# Substitutions at the interface of a nanobody and a bacterial protein

The target is a bacterial virulence factor domain-containing protein.

Target sequence: MQEFLARISQRRAASRSGRLRGSGILTRYQILYWKTVPAQVKVFPESGRPLTRLMPDRFQAEIDRMAMEQGLAGTDDYLNQWQWTAKLERSGNPAQVLEALIQELEAEWNSRSSE

Starting nanobody, numbered sequentially along its chain: QVQLQESGGGLVQAGGSLRLSCAASERSDSIKFTGWFRQGPGKEREFAAAIRLSDGSTYYADSVKGRFTISRDNDKNTVYLQMNSLKPDDTAVYYCAAMQLPYWELVRFGQFYDYWGQGTQVTVSS

The two are predicted to dock like this:
Amino acid sequence: MQEFLARISQRRAASRSGRLRGSGILTRYQILYWKTVPAQVKVFPESGRPLTRLMPDRFQAEIDRMAMEQGLAGTDDYLNQWQWTAKLERSGNPAQVLEALIQELEAEWNSRSSE
Amino acid sequence: QVQLQESGGGLVQAGGSLRLSCAASERSDSIKFTGWFRQGPGKEREFAAAIRLSDGSTYYADSVKGRFTISRDNDKNTVYLQMNSLKPDDTAVYYCAAMQLPYWELVRFGQFYDYWGQGTQVTVSS
């Protein structure tokens, strides 16, 4: 779990540099994971409340399937798998960043599942 | 964005009762739970109660179980916290909050709540 989140943070930090040249706007964000499954994206505008969006329903179904298969349902170990990433940054306004993150996370998940 | 407004706080004698209300500015199908948290003087914010909006299932902290009752009014977008047998230790600012995640196991942890009210003061005198 902790190693996975660190790897995610490192990969996303490395990719953001190429986008800073174009926008001049940085948006901070966090991703909520259960184990390695993304569940929710949160972006932080400069003013106002954070914007949040749940991943599509199939991600909830996957969390439920894994929890049951691994005997975690109804246990403290299930609760301990919920973790937010560190706050990360990328270029774009909050709405653009939120939509891009959802699409990227879906694509990354589809690539993992096809293996 | 959903806005939450608490009301019904005030001063009450020990053993008394109060009913708090949490009104949502609009109906939102994305909100799955409404919860109440409280923060006493010099204490950290703690969970009190939550309700699943879809079916009315309720969840309570041990410290309030049997004395507090959470309920909902589907037509008014409002959640209530009936507080009976109040004790001086119940003195706190009470916050309502709304959570979009559908997982009941998370209702007692404030970090998973997306929207928060400004709070209402409850003071219980001895």
């Amino acid at each position: 779990m902790q190693e996975f989140l660190a790897r995610i943070s490192q990969r996303r930090a490395a990719s953001r540099s190429g986008r800073l040249r174009g926008s001049g706007i940085l948006t901070r964000y966090q991703i909520l994971y259960w184990k390695t499954v993304p569940a929710q994206v949160k972006v932080f505008p400069e003013s106002g409340r954070p914007l949040t969006r749940l991943m599509p329903d199939r991600f909830q179904a996957e969390i439920d399937r894994m929890a049951m298969e691994q005997g975690l349902a109804g246990t403290d170990d299930y609760l301990n798998q919920w973790q937010w990433t560190a706050k990360l940054e990328r270029s774009g306004n909050p709405a653009q960043v939120l939509e891009a993150l959802i699409q990227e996370l879906e694509a990354e998940w589809n690539s993992r599942s096809s293996e | 964005q959903v806005q939450l407004q608490e009301s019904g706080g005030g001063l009450v004698q020990a053993g008394g009762s109060l009913r708090l209300s949490c009104a949502a500015s609009e109906r939102s199908d994305s909100i799955k739970f409404t919860g109440w948290f409280r923060q006493g003087p010099g204490k950290e914010r703690e969970f009190a109660a939550a309700i699943r909006l879809s079916d009315g299932s309720t969840y309570y902290a041990d410290s309030v179980k049997g004395r507090f009752t959470i309920s909902r009014d589907n037509d008014k977008n409002t959640v209530y916290l009936q507080m009976n047998s109040l004790k001086p230790d119940d003195t706190a600012v009470y916050y309502c909050a709304a959570m979009q995640l559908p997982y009941w196991e998370l209702v007692r942890f404030g970090q998973f709540y997306d929207y928060w009210g400004q709070g209402t003061q409850v003071t219980v005198s001895s």

Every structure and every effect on binding described here is a computational judgment of a predicted interface, not a measurement.

## CDR3 and the target's helices and strands

The first mutant carries P102→R in the binder's CDR3 loop, where the proline rests against Q60 on a target helix. With this substitution, predicted binding comes out stronger than for the starting design. The arginine keeps that contact and forms salt bridges to target D57 and D64, while binder Y103 gains hydrogen bonds to D64 and the Q60 backbone. Matching this acidic patch probably outweighs the loss of a backbone hydrogen bond from binder V2 to target R49. The mutant becomes the running best.

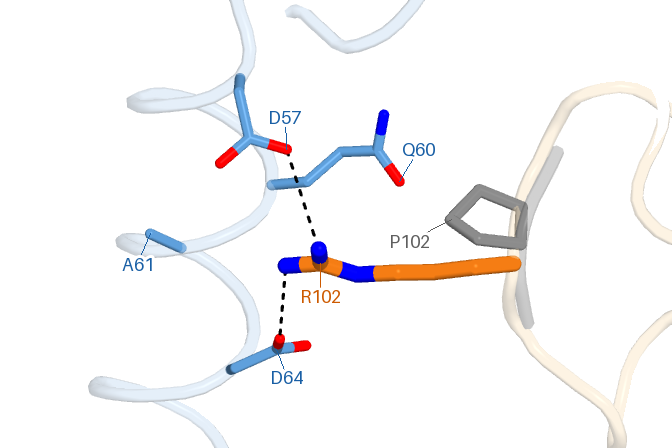
P102→R, with the old side chain in gray, the new one in orange, and target D57, Q60, A61 and D64 in blue. Each close-up shows one of several predicted models, with close polar atoms joined by dashes; the description keeps to bonds found in a majority of the models.

In S30→R/Q100→E/R102→P, the CDR1 serine has no stable partner, Q100 hydrogen-bonds to target T52 and touches L54, and R102 holds the new salt bridges. The computed effect is strongly unfavorable for binding. R30 reaches the T52 backbone and E100 still bonds to T52, but the salt bridges disappear, along with the hydrogen bonds of binder Y103. That loss plausibly contributes, although the other substitutions may share responsibility.

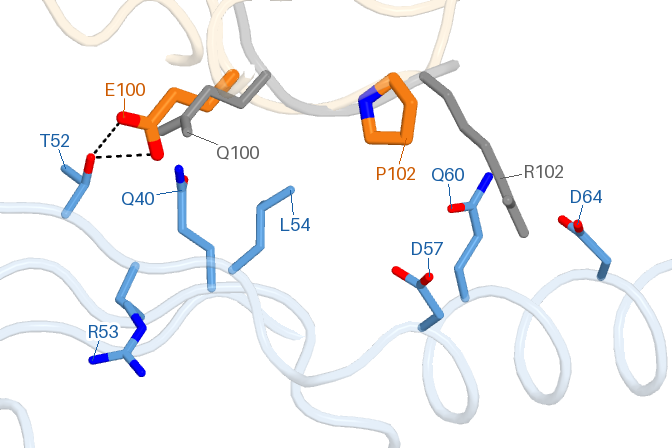
Q100→E and R102→P near target T52, L54, D57, Q60 and D64.

Q111→E changes a CDR3 glutamine that lies against W84, on a target strand, and hydrogen-bonds to it through the backbone. After this substitution, the binder is expected to bind much as before. The glutamate only grazes target K42 and W84, which suggests that close contact here is dispensable. The running best keeps Q111.

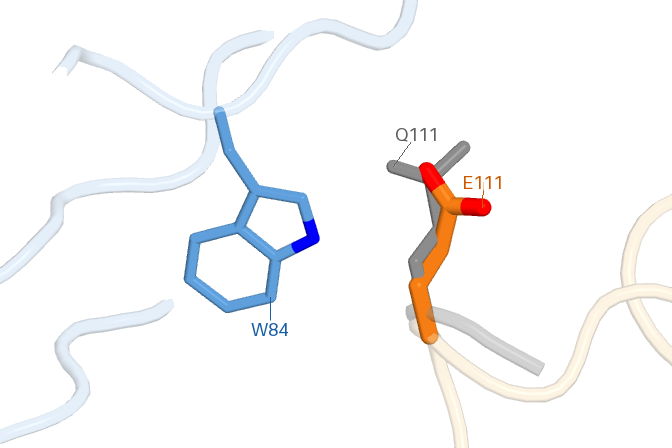
Q111→E beside target W84.

L106→F puts an aromatic ring in place of a leucine that leans on target W82. Introducing it is predicted to lower binding sharply. The mutant cannot be placed reliably on the target, so no contacts explain the result. One possibility is that the space beside W82 cannot accommodate the larger, more rigid side chain.

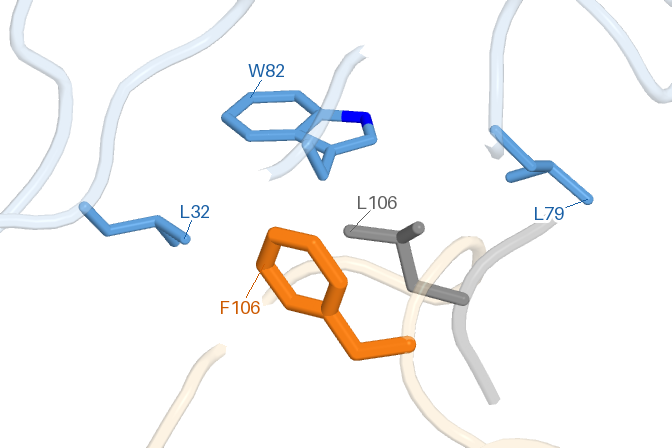
L106→F with target L32, L79 and W82.

R102→D/Q111→M/F112→M replaces the arginine paired with target D57 and D64, the glutamine at target W84, and a phenylalanine seated against target L32 and W82. With these substitutions, modelled binding comes out far weaker than for the running best, and no dependable arrangement of the complex emerges. An aspartate would probably repel the acidic patch, and methionine lacks phenylalanine's flat face, but their effects cannot be separated.

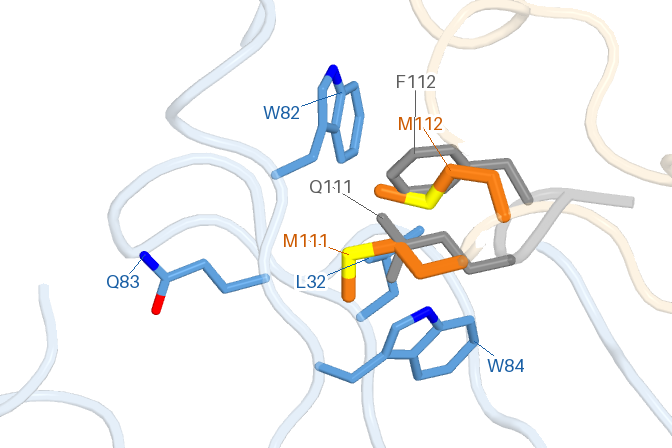
Q111→M and F112→M near target L32, W82 and W84.

## Around target D64 and L54

Y103→H alters a tyrosine that contacts target Q60, D64 and W82, with hydrogen bonds to D64 and the Q60 backbone. The predicted effect is favorable for binding. Histidine hydrogen-bonds to Q60 and D64, stays against W82 and adds target I63, so the smaller polar ring seems to fit well against the helix. Elsewhere, binder D114 gains a hydrogen bond to target T52, and binder W116 loses its backbone bond to target R49. H103 joins R102 in the running best.

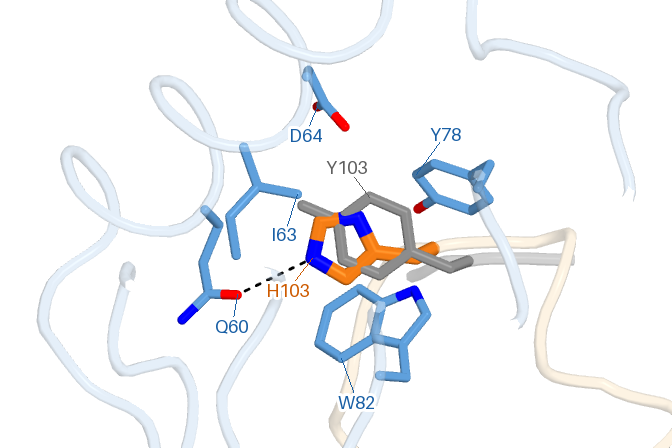
Y103→H among target Q60, I63, D64, Y78 and W82.

Q100→L/H103→R/Y115→N changes that histidine, the glutamine at target T52 and L54, and a tyrosine lying against R49 in a target loop. After these substitutions, the binder is expected to bind much more loosely. R103 forms a salt bridge to target D64, while binder R102 loses both D64 and Q60. L100 retains only L54, and N115 has no lasting partner. The adjacent arginines may compete for D64, and losing the tyrosine's contact may add to the cost.

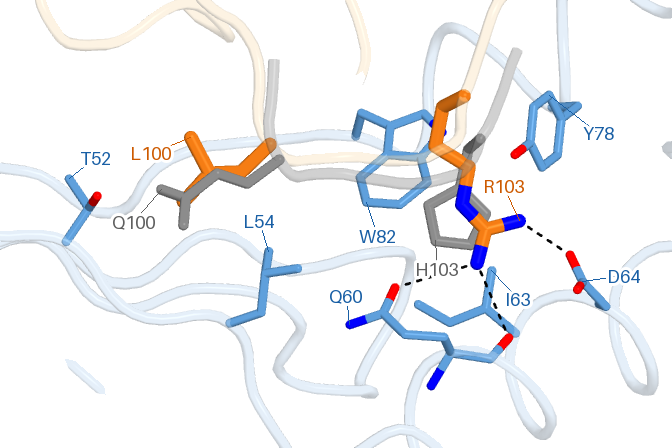
H103→R and Q100→L with target T52, L54, Q60, D64 and W82.

L101→S/H103→L/D114→H removes a leucine touching target L54, the histidine bonded to target Q60 and D64, and an aspartate bonded to target Q40 and T52. Introducing the set is predicted to lower binding greatly. The binder shifts on the target: S101 hydrogen-bonds to D64, L103 meets D64 and Y78, and H114 lies against L54. Binder R102 also loses its salt bridge to D57. Together, the replaced residues appear to hold the loop in register.

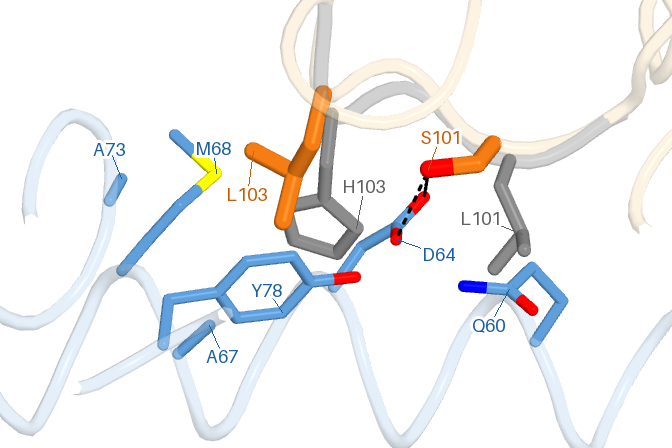
H103→L and L101→S near target Q60, D64 and Y78, with the old binder laid onto the new pose.

Q100→L, taken alone, removes the amide that hydrogen-bonds to target T52 beside L54. With this substitution, computed binding comes out about equal to the running best. Leucine preserves the L54 contact, and binder D114 settles against T52. The glutamine's hydrogen bond therefore seems replaceable, and Q100→L by itself is unlikely to explain the earlier loss with R103 and N115. The running best is unchanged.

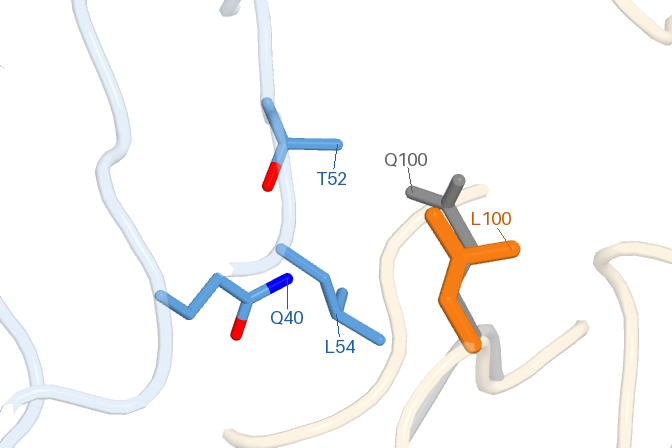
Q100→L beside target Q40, T52 and L54.

Q100→F exchanges the same glutamine, at target T52 and L54, for an aromatic residue. The modelled effect is unfavorable for binding. Like leucine, phenylalanine touches L54 and forgoes the hydrogen bond, so the contacts do not account for the difference. The ring may simply be harder to accommodate against the strand.

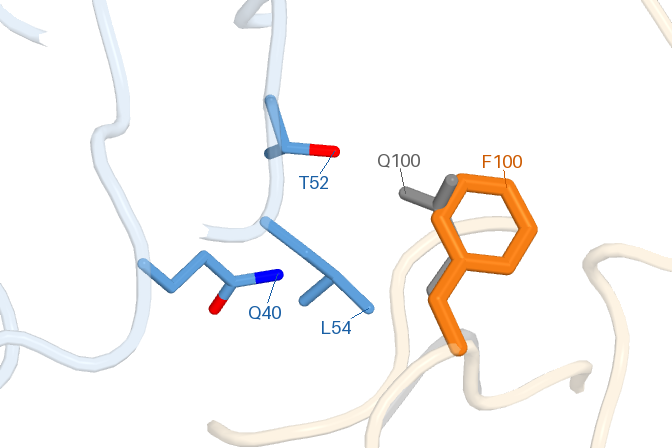
Q100→F beside target Q40, T52 and L54.

D29→S/H103→Y/W104→P replaces the histidine at target Q60, I63, D64 and W82, along with two binder residues that make no persistent contact. After these substitutions, the binder is predicted to bind more loosely. S29 and P104 remain unengaged, while tyrosine recovers its earlier hydrogen bonds but lacks the I63 contact. This agrees with the previous preference for histidine over tyrosine, though proline could also strain the loop.

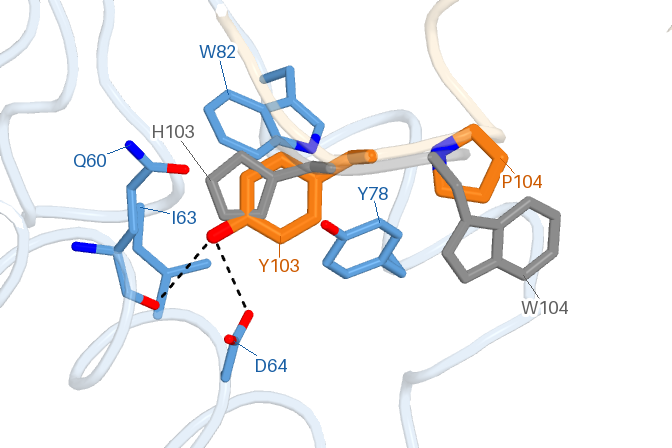
H103→Y and W104→P near target Q60, I63, D64 and W82.

H103→L, now in isolation, replaces the ring that hydrogen-bonds to target Q60 and D64 and touches I63 and W82. Introducing leucine is expected to lower binding severely, and the binder's position becomes uncertain. Its side chain cannot make the hydrogen bonds available to tyrosine, histidine or arginine, suggesting that nonpolar contact alone is insufficient at this site.

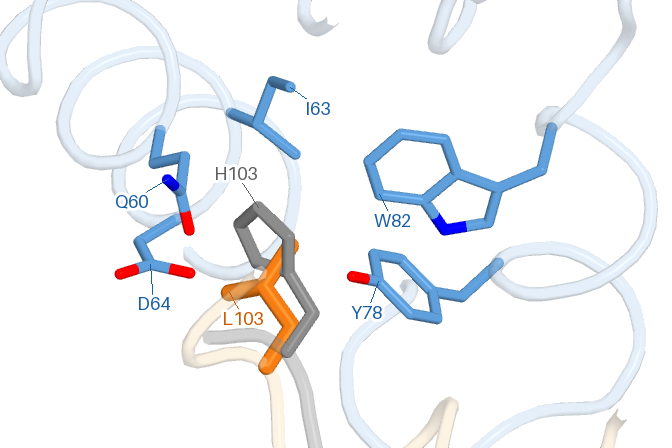
H103→L among target Q60, I63, D64, Y78 and W82.

## Target L32, W82 and the adjoining helix

L101→Y/H103→Y/F112→Y places tyrosines where leucine meets target L54, histidine bonds to target Q60 and D64, and phenylalanine meets target L32 and W82. With these substitutions, predicted binding comes out far weaker than for the running best, without a trustworthy binding geometry. Since earlier designs accommodate Y103, added bulk or hydroxyl groups at the two nonpolar sites are the likelier cause, although neither site is isolated here.

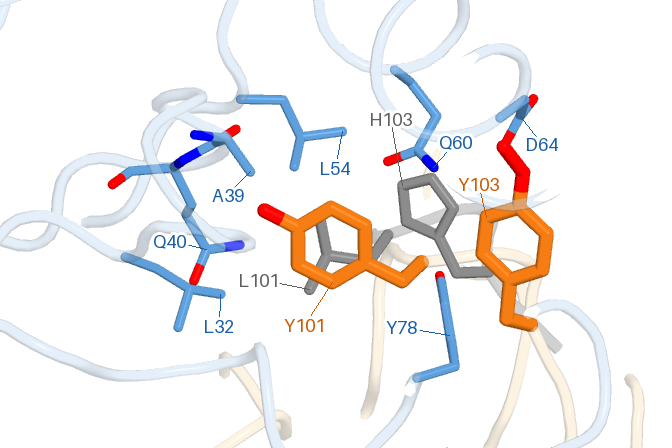
H103→Y and L101→Y with target L32, L54, Q60, D64 and Y78.

Q100→I/R102→L/Q111→L makes three polar binder residues aliphatic. In the running best, Q100 bonds to target T52, R102 bridges target D57 and D64 alongside Q60 and A61, and Q111 only brushes target K42 and W84. The computed effect is strongly unfavorable for binding. No well-defined complex is available to interpret, but removing the salt bridges without a compensating polar interaction may be part of the reason.

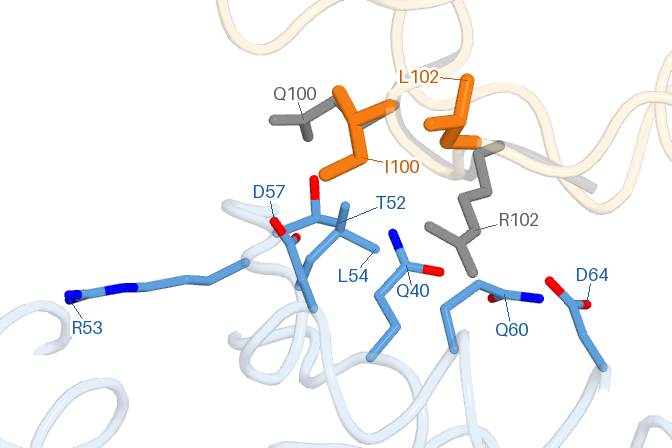
Q100→I and R102→L near target T52, L54, D57, Q60 and D64.

L101→I swaps the leucine against target L54 for its isomer. After this substitution, the binder is expected to bind much more loosely. Isoleucine makes only glancing contact with target L32, Q40, L54, Q60 and W82. Because size and hydrophobicity hardly change, shape is the probable cause: branching nearer the backbone may keep the side chain from seating properly.

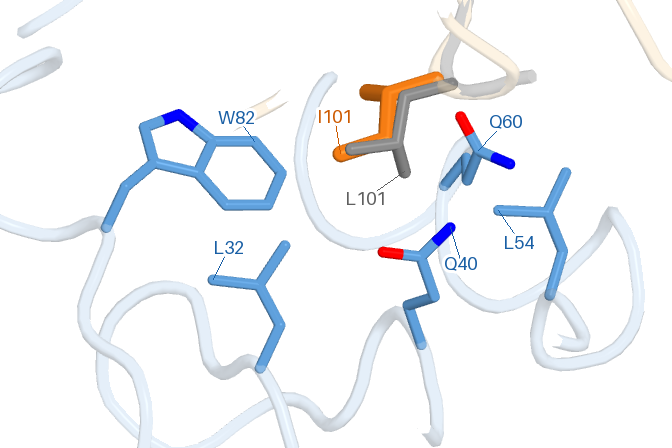
L101→I among target L32, Q40, L54, Q60 and W82.

Q100→L/R102→P/H103→R replaces the glutamine bonded to target T52, the arginine bridging target D57 and D64, and the histidine bonded to target Q60 and D64. Introducing this combination is predicted to raise binding, and it becomes the running best. R103 takes over the D64 salt bridge, hydrogen-bonds to Y78 and to both the side chain and backbone of Q60, and lies along I63 and W82. P102 rests on Q60, while L100 only skims the target. Binder L101 gains target L32 and W82, and binder E105 bonds to Y78, although binder F109 loses target L79.

The earlier mutant containing L100 and R103 differs only in having R102 and N115. Proline may leave D64 free for a single arginine, but retaining Y115 could also explain the contrast.

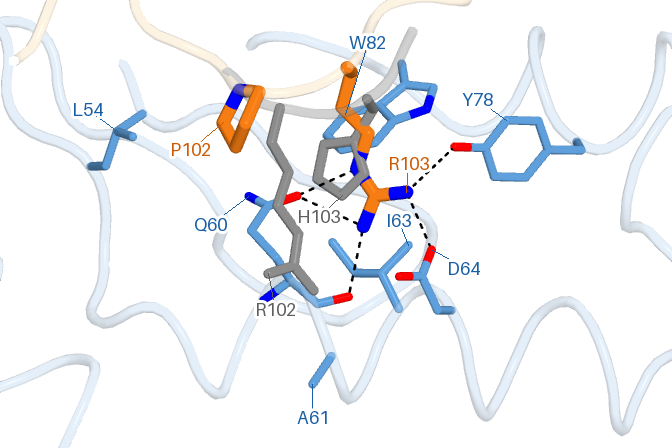
H103→R and R102→P with target Q60, I63, D64, Y78 and W82.

L101→F enlarges the leucine that now sits among target L32, L54 and W82. With this substitution, modelled binding comes out far weaker than for the running best. Phenylalanine keeps those partners and adds target A39, but binder P102 loses Q60, R103 loses its bond to the Q60 backbone, and E105 loses its bond to Y78. The ring seems to make room for itself by displacing the neighboring loop.

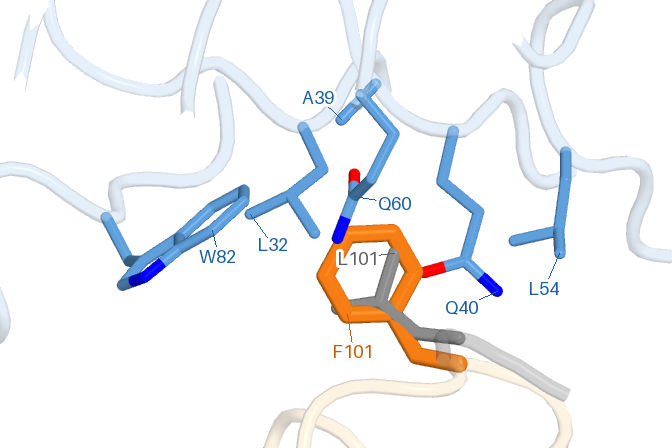
L101→F among target L32, A39, L54, Q60 and W82.

## The interface as a whole

The overall best design is the one produced by Q100→L/R102→P/H103→R. Because position 102 returns to proline, it differs from the start only by Q100→L/Y103→R. Its predicted binding is far better than that of the starting design, and its interface is modelled with confidence.

Final sequence: QVQLQESGGGLVQAGGSLRLSCAASERSDSIKFTGWFRQGPGKEREFAAAIRLSDGSTYYADSVKGRFTISRDNDKNTVYLQMNSLKPDDTAVYYCAAMLLPRWELVRFGQFYDYWGQGTQVTVSS

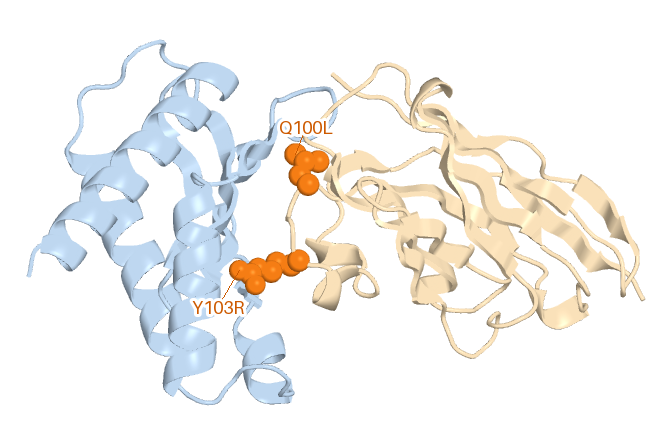
The whole final complex, with the target in pale blue, the binder in pale orange and the side chains that differ from the start as orange spheres.

The predictions favor a CDR3 that places a positive charge beside target D64 and fits closely over the nonpolar surface of target L32, L54 and W82. Binder position 103 calls for a hydrogen-bond donor, with arginine doing best in the company of L100, P102 and Y115. Position 101 favors leucine over both isoleucine and phenylalanine, and L106 and F112 complete the hydrophobic contact. Around this center, binder E105 bonds to target Y78, binder D114 to target Q40 and T52, and the binder's N-terminus meets target R49.

There is some latitude at position 100, which accepts glutamine or leucine, and at 111, which accepts glutamine or glutamate. The predictions argue against phenylalanine at 100, 101 or 106, isoleucine at 101 and leucine at 103. More tentatively, since the evidence comes from combined substitutions, they disfavor an acidic residue at 102, adjacent arginines at 102 and 103, and replacing F112, D114 or Y115.